User: What surface does this antibody Fv cover on the biotin carboxyl carrier protein of acetyl-CoA carboxylase from Thermobifida fusca?

Target: MPATRVITSPVSGHFYRRPKPDAPPFVEEGQRVEAGQTIGMVEAAKQFTEVKSVSSGTLAEFAVHDRQKLAEGDTIARIAEP

Starting Fv: VH: QVQLQESGPGLVKPSETLSLTCTVSGGFGSISYFNWGWIRQPPGKGLEWIGSIYSGGKTNYNPSLKSRVTISVDTSKNQFSLKMNSMTAADTAVYYCARVSLMNSPYPPGTHYYLFKYWGQGTLVTVSS VL: QSALTQPPSVSGAPGQRVAISCTGSSANIGAGNPVHWYQQLPRTAPKLLIYGGEYRPSGVPDRFSGSQSGTSASLVITGLQPEDEADYFCQSRDSNTNSQVFGTGTKVTVL

Modelled complex:
Amino acid sequence: MPATRVITSPVSGHFYRRPKPDAPPFVEEGQRVEAGQTIGMVEAAKQFTEVKSVSSGTLAEFAVHDRQKLAEGDTIARIAEP
Amino acid sequence: QVQLQESGPGLVKPSETLSLTCTVSGGFGSISYFNWGWIRQPPGKGLEWIGSIYSGGKTNYNPSLKSRVTISVDTSKNQFSLKMNSMTAADTAVYYCARVSLMNSPYPPGTHYYLFKYWGQGTLVTVSS
Amino acid sequence: QSALTQPPSVSGAPGQRVAISCTGSSANIGAGNPVHWYQQLPRTAPKLLIYGGEYRPSGVPDRFSGSQSGTSASLVITGLQPEDEADYFCQSRDSNTNSQVFGTGTKVTVL
């Protein structure tokens, strides 16, 4: 069944769309992602936790902006499954 | 990327109903899982939100237009539509369809806001006899 | 609902700073609702420029900045470029009607 999957933050911290300030983002809206693919990072206490897609599909929408403060469980992105 | 294209008549007679369709391409999954909106711009004037249709089918309309506006989704055609009854010369405008993005707000935490990230190119609708 | 109020026009020479105000009420900006800004180049659809009061989407130059306080918001363009000549609209939510409200629009002219 076609469905939209929600990707949530694994920890509280600050969200980053890119691995470093001058690099391209891990993924843009509209790009295909595979299950387990890194779509962002959350920084807490100078440690980074990768945010990974739980499903394969297309990254339809980010619900948060770059460098936004998040709580654990906050929605980060929506993945559209084929 | 997602692309939106408005279609419909460029000319509508006074008192008649405008019917516009927005065709969504490059979209992902069912169009009904996303949020969509209509905005208009009278010539030489500003933008006016007409209404939105949200995931799950709930609608929200500009209070000044609510009595004559209907927005709907046709998932089989990847389209959403605007019907506006009782058109007058004051309704002459460029009509835009748009994708509405639901964002988590950092202020206050736990709230959300909507913004219009992706827009169609717009279609001019003239109301004239 | 009532539009947010913007000056009809502002102008500046290349390299200068211009500011565009967006004035609302306690029902919209004053309710804590974020302000978004759109740039509309001639004969084109609006493009999101600033969201959530101060954040830039990818691809928007850092010479564009936004802020909001009380019932008002401001878009500032530093280092004004000829390509910045466009119409600019603010947008927020009206909490009383749960509706989206745009500003009256500001034409930026580069001299």

Advisor: It covers strands and loops around target T58 to H65, along with E29 and R78, mainly using heavy CDR-H1 and CDR-H3. Binder residues are labelled heavy or light and numbered sequentially along each chain. Structures and outcomes alike are computed, with nothing measured in a lab.

User: If we swap in heavy R99E and M103I, does the binder hold on any differently?

Advisor: Yes, it is predicted to lose much of its hold. Heavy R99 forms a salt bridge with target E61, and heavy M103 rests on target A63 and V64. The variant cannot be placed reliably; charge repulsion may contribute.

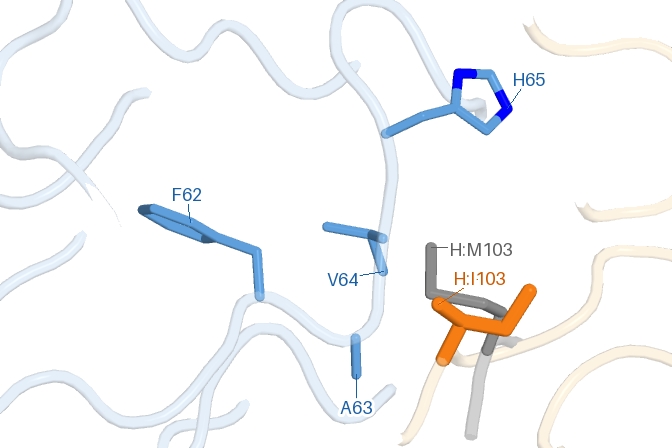
Heavy M103I near target A63 and V64, with the old side chain gray, the new orange and target residues blue. Only one of the repeated predictions is pictured each time, with dashes for its possible hydrogen bonds; the description keeps to bonds found in a majority of the models.

User: Do heavy F28L and L102F make it stickier?

Advisor: No, it is modelled as about equally sticky, so the baseline stays. The smaller heavy L28 keeps target T58 and A60 but loses G30 and A80. Heavy F102 trades a backbone hydrogen bond to target R78 for packing against A63 and T75.

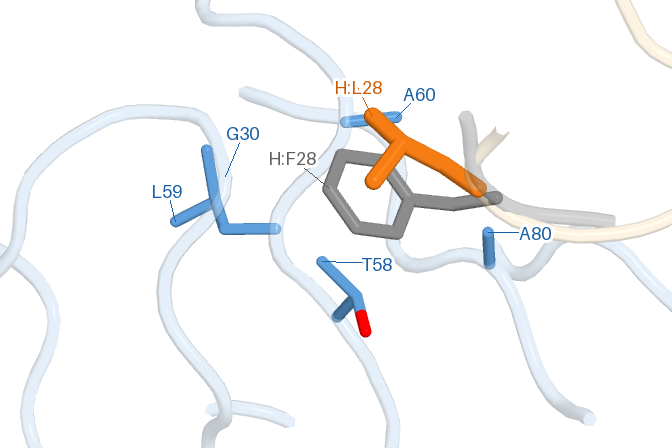
Heavy F28L near target T58 and A60.

User: Do heavy F28S and N104G with light Y55L and Q100E compromise recognition?

Advisor: Yes, predicted recognition is badly compromised. Heavy N104 hydrogen-bonds to target A63, Q68 and T75, and glycine may loosen that loop. Without a dependable structure, the cause stays uncertain.

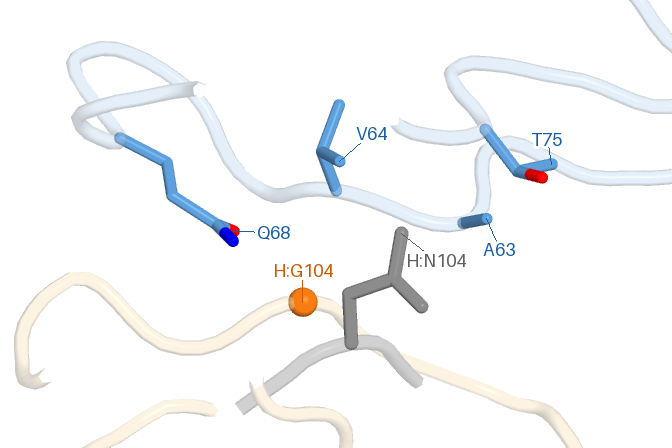
Heavy N104G near target A63, Q68 and T75.

User: Do heavy V100N and L102A leave binding intact?

Advisor: No, they severely impair predicted binding. Heavy V100 grazes target E61, and the heavy L102 backbone bonds to target R78. Their hydrophobic side chains might support the loop, but the variant's position is unresolved.

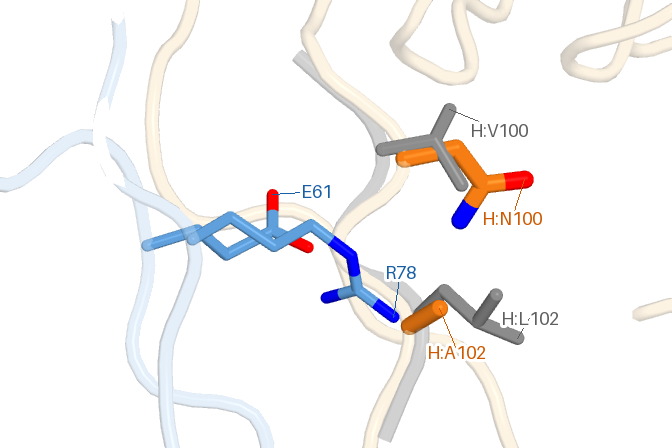
Heavy V100N and L102A near target E61 and R78.

User: Where does heavy M103L with S105G land relative to the baseline?

Advisor: Far below it in the predictions, with no clear docking. Branched leucine may fit target A63 and V64 less well than methionine, or glycine may slacken the loop beside target Q68.

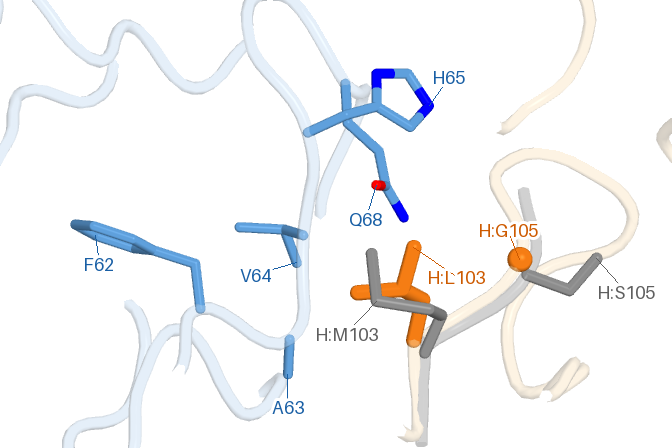
Heavy M103L and S105G near target A63, V64 and Q68.

User: Do heavy S32F, Y33F and V100L with light Y55F weaken or strengthen binding?

Advisor: They strengthen predicted binding and enter the baseline. Heavy F33 still meets target A3, and light F55 target H65. Nearby, heavy F34 gains packing against target T4, and heavy L102 against target R78. The benefit may be indirect, and no substitution is isolated.

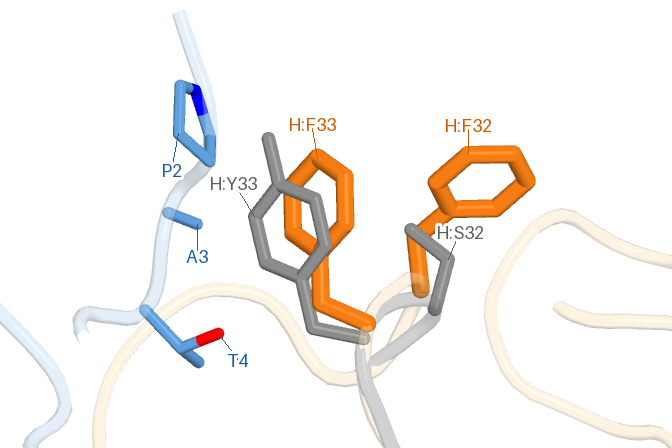
Heavy S32F and Y33F near target P2, A3 and T4.

User: With heavy R99L, L102F and N104D plus light F55R, does it hold on differently?

Advisor: Yes, its computed hold is far weaker, with no trustworthy placement. Heavy L99 cannot form the salt bridge to target E61, and heavy D104 may be repelled by target D74.

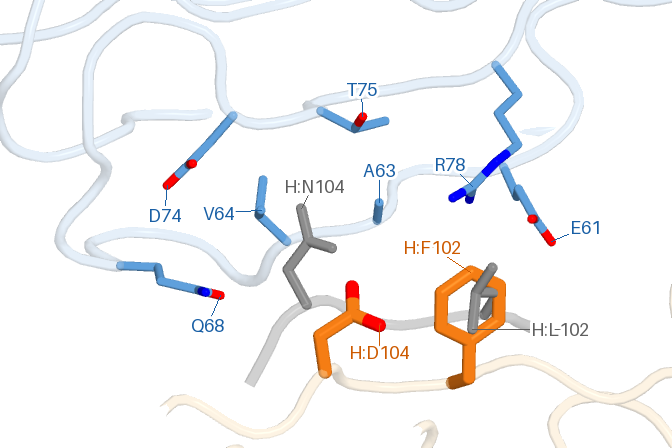
Heavy N104D and L102F, overlaid on the baseline pose, near target A63, D74 and R78.

User: Do heavy S101A and light Y51R make it stickier?

Advisor: No, it is predicted to be much less sticky. Heavy A101 still skims target E61, while light R51 stays against target H65 and adds a hydrogen bond. These contacts do not explain the drop.

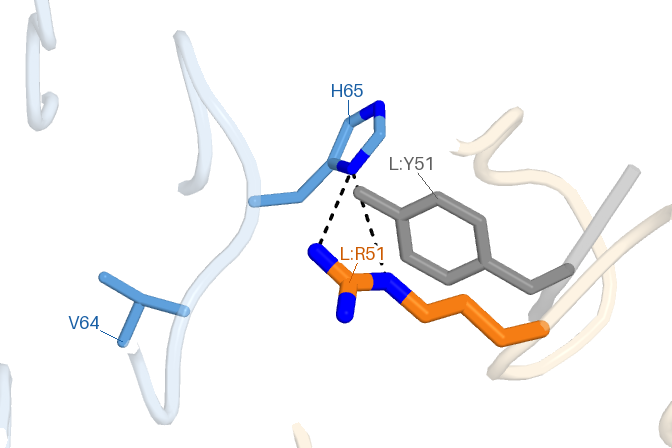
Light Y51R near target V64 and H65.

User: Do heavy L100E, N104P and Y118N with light F55T compromise recognition?

Advisor: Yes, modelled recognition falls sharply, leaving no reliable arrangement. Proline may disrupt the backbone bond between heavy 104 and target A63, and heavy E100 brings like charge near target E61. The tyrosine that bonds to target E29 also goes.

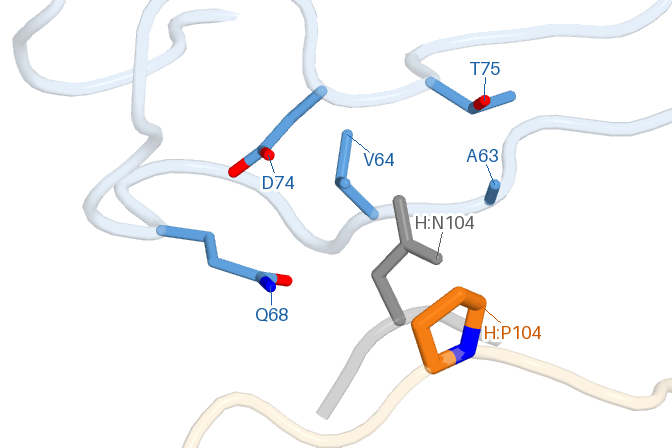
Heavy N104P, overlaid on the baseline pose, near target A63 and Q68.

User: Do heavy F28Y and L102F leave binding intact?

Advisor: No, they impair predicted binding. Heavy Y28 adds contact with target G30 and A60, but heavy F102 leaves target R78, and heavy R99 loses its bond to target A60. Heavy L102F also appears in an earlier neutral variant, so it cannot simply take the blame.

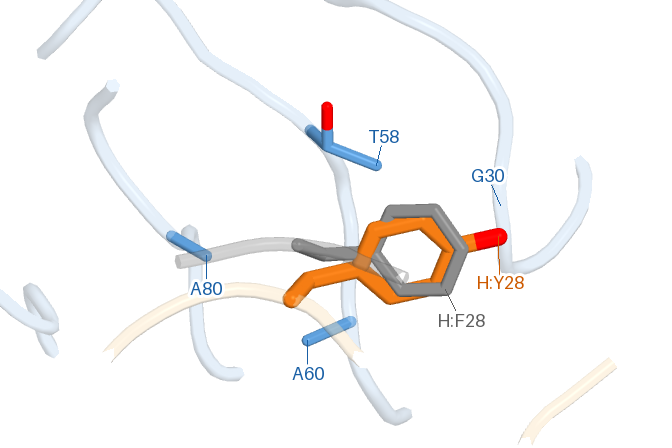
Heavy F28Y near target G30, T58 and A60.

User: Where do heavy G29P, F34H and M103L with light F55Q land?

Advisor: Far below the baseline, by prediction. The original heavy F34, heavy M103 and light F55 cover target A60, A63 to V64, and H65, respectively. Disturbing that packing may be costly, though no credible structure confirms it.

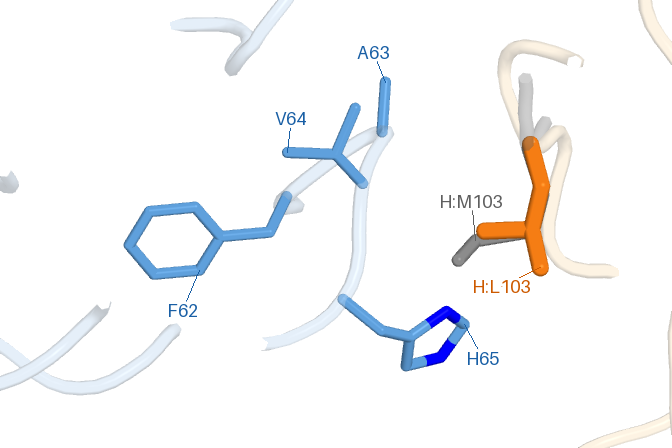
Heavy M103L near target A63 and V64.

User: Do heavy L102E and light D94E weaken or strengthen binding?

Advisor: Neither; predicted binding is steady, and the baseline stays. Heavy E102 keeps the backbone bond and packing with target R78 and adds a salt bridge, while heavy P106 loses target Q68. Light 94 makes no lasting contact either way.

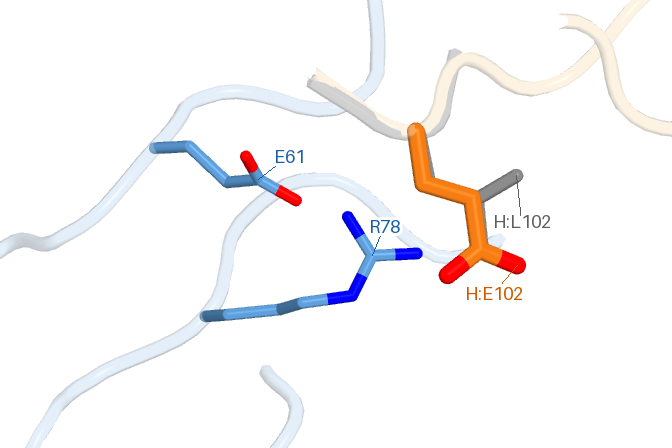
Heavy L102E near target E61 and R78.

User: If we swap in heavy M103P and Y118F, does the hold change?

Advisor: Yes, the expected hold drops steeply, and the docking is uncertain. Proline may distort the loop over target A63 and V64, and heavy F118 lacks the hydroxyl that bonds to target E29.

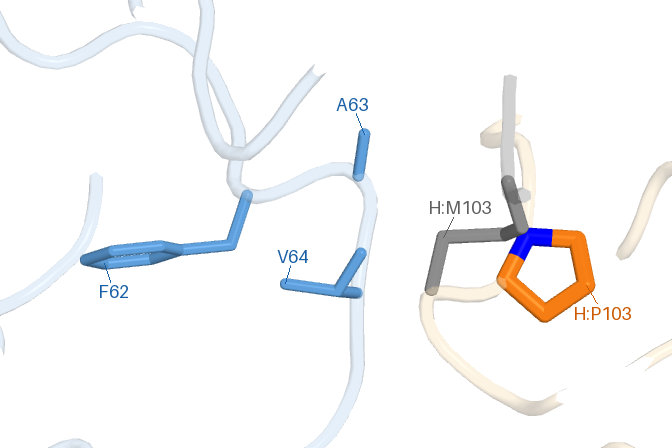
Heavy M103P, overlaid on the baseline pose, near target A63 and V64.

User: Do heavy F28L and S55Q make it stickier?

Advisor: Yes, it is predicted to be stickier, and this becomes the baseline. Heavy 28 moves from target T58 to A60, while heavy 55 has no consistent contact before or after. That leaves the gain largely unexplained.

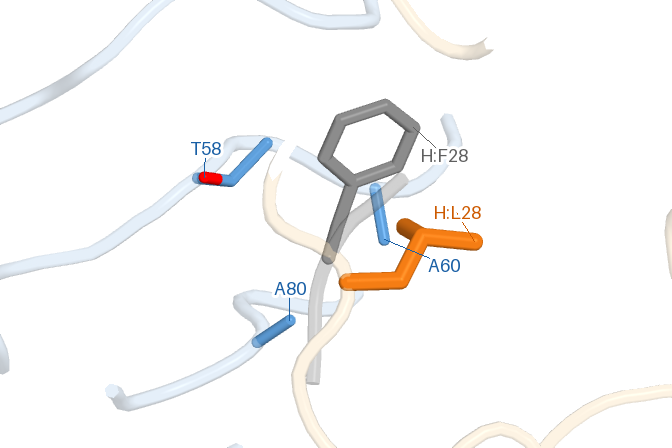
Heavy F28L near target T58, A60 and A80.

User: Do heavy G29L and N104H compromise recognition?

Advisor: No, predicted recognition improves, and both are kept. Where glycine only brushes target E81, heavy L29 nestles against target T58, A60 and A80. Heavy H104 keeps the backbone bond to target A63, packs against A63 and V64, and bonds to D74 in place of Q68 and T75. The binder shifts, bringing heavy F32 and F33 onto target P2 and heavy L28 off target A60. Either substitution, or both, could drive the gain.

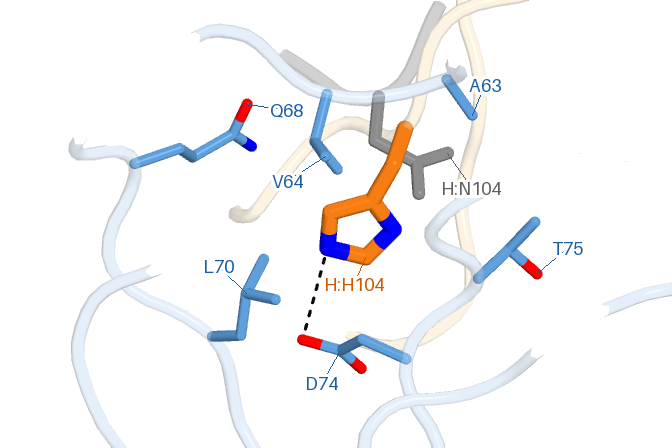
Heavy N104H near target A63, V64 and D74.

User: Which design is best overall?

Advisor: This baseline, predicted to be far better than the start, with a confidently modelled interface. It carries heavy F28L, G29L, S32F, Y33F, S55Q, V100L and N104H, plus light Y55F.

Final Fv: VH: QVQLQESGPGLVKPSETLSLTCTVSGGLLSIFFFNWGWIRQPPGKGLEWIGSIYQGGKTNYNPSLKSRVTISVDTSKNQFSLKMNSMTAADTAVYYCARLSLMHSPYPPGTHYYLFKYWGQGTLVTVSS VL: QSALTQPPSVSGAPGQRVAISCTGSSANIGAGNPVHWYQQLPRTAPKLLIYGGEFRPSGVPDRFSGSQSGTSASLVITGLQPEDEADYFCQSRDSNTNSQVFGTGTKVTVL

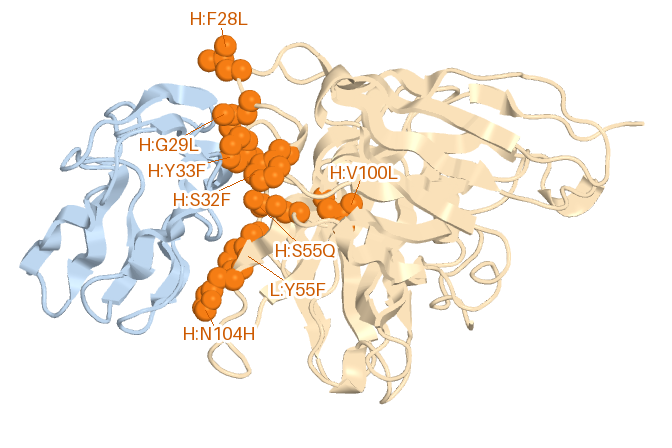
The final complex, with the target pale blue, the binder pale orange and changed side chains as orange spheres.

User: What does this target want from a binder?

Advisor: The predictions favor hydrophobic CDR-H1 side chains, with heavy L29 and F32 to F34 covering target P2, T58, A60 and A80. They favor positive heavy R99 and K117 opposite target E61 and E29, and aromatic light 51 and 55 against target H65. At the center, they favor flexible heavy M103 on target A63 and V64, and heavy H104, whose ring can both pack and hydrogen-bond. Heavy 102 can meet target R78 with leucine or glutamate.

They disfavor replacing heavy R99 or M103, polar residues at heavy 100, glycine, proline or aspartate at heavy 104, and losing either light-chain ring. Each warning is an inference, since every variant combines substitutions.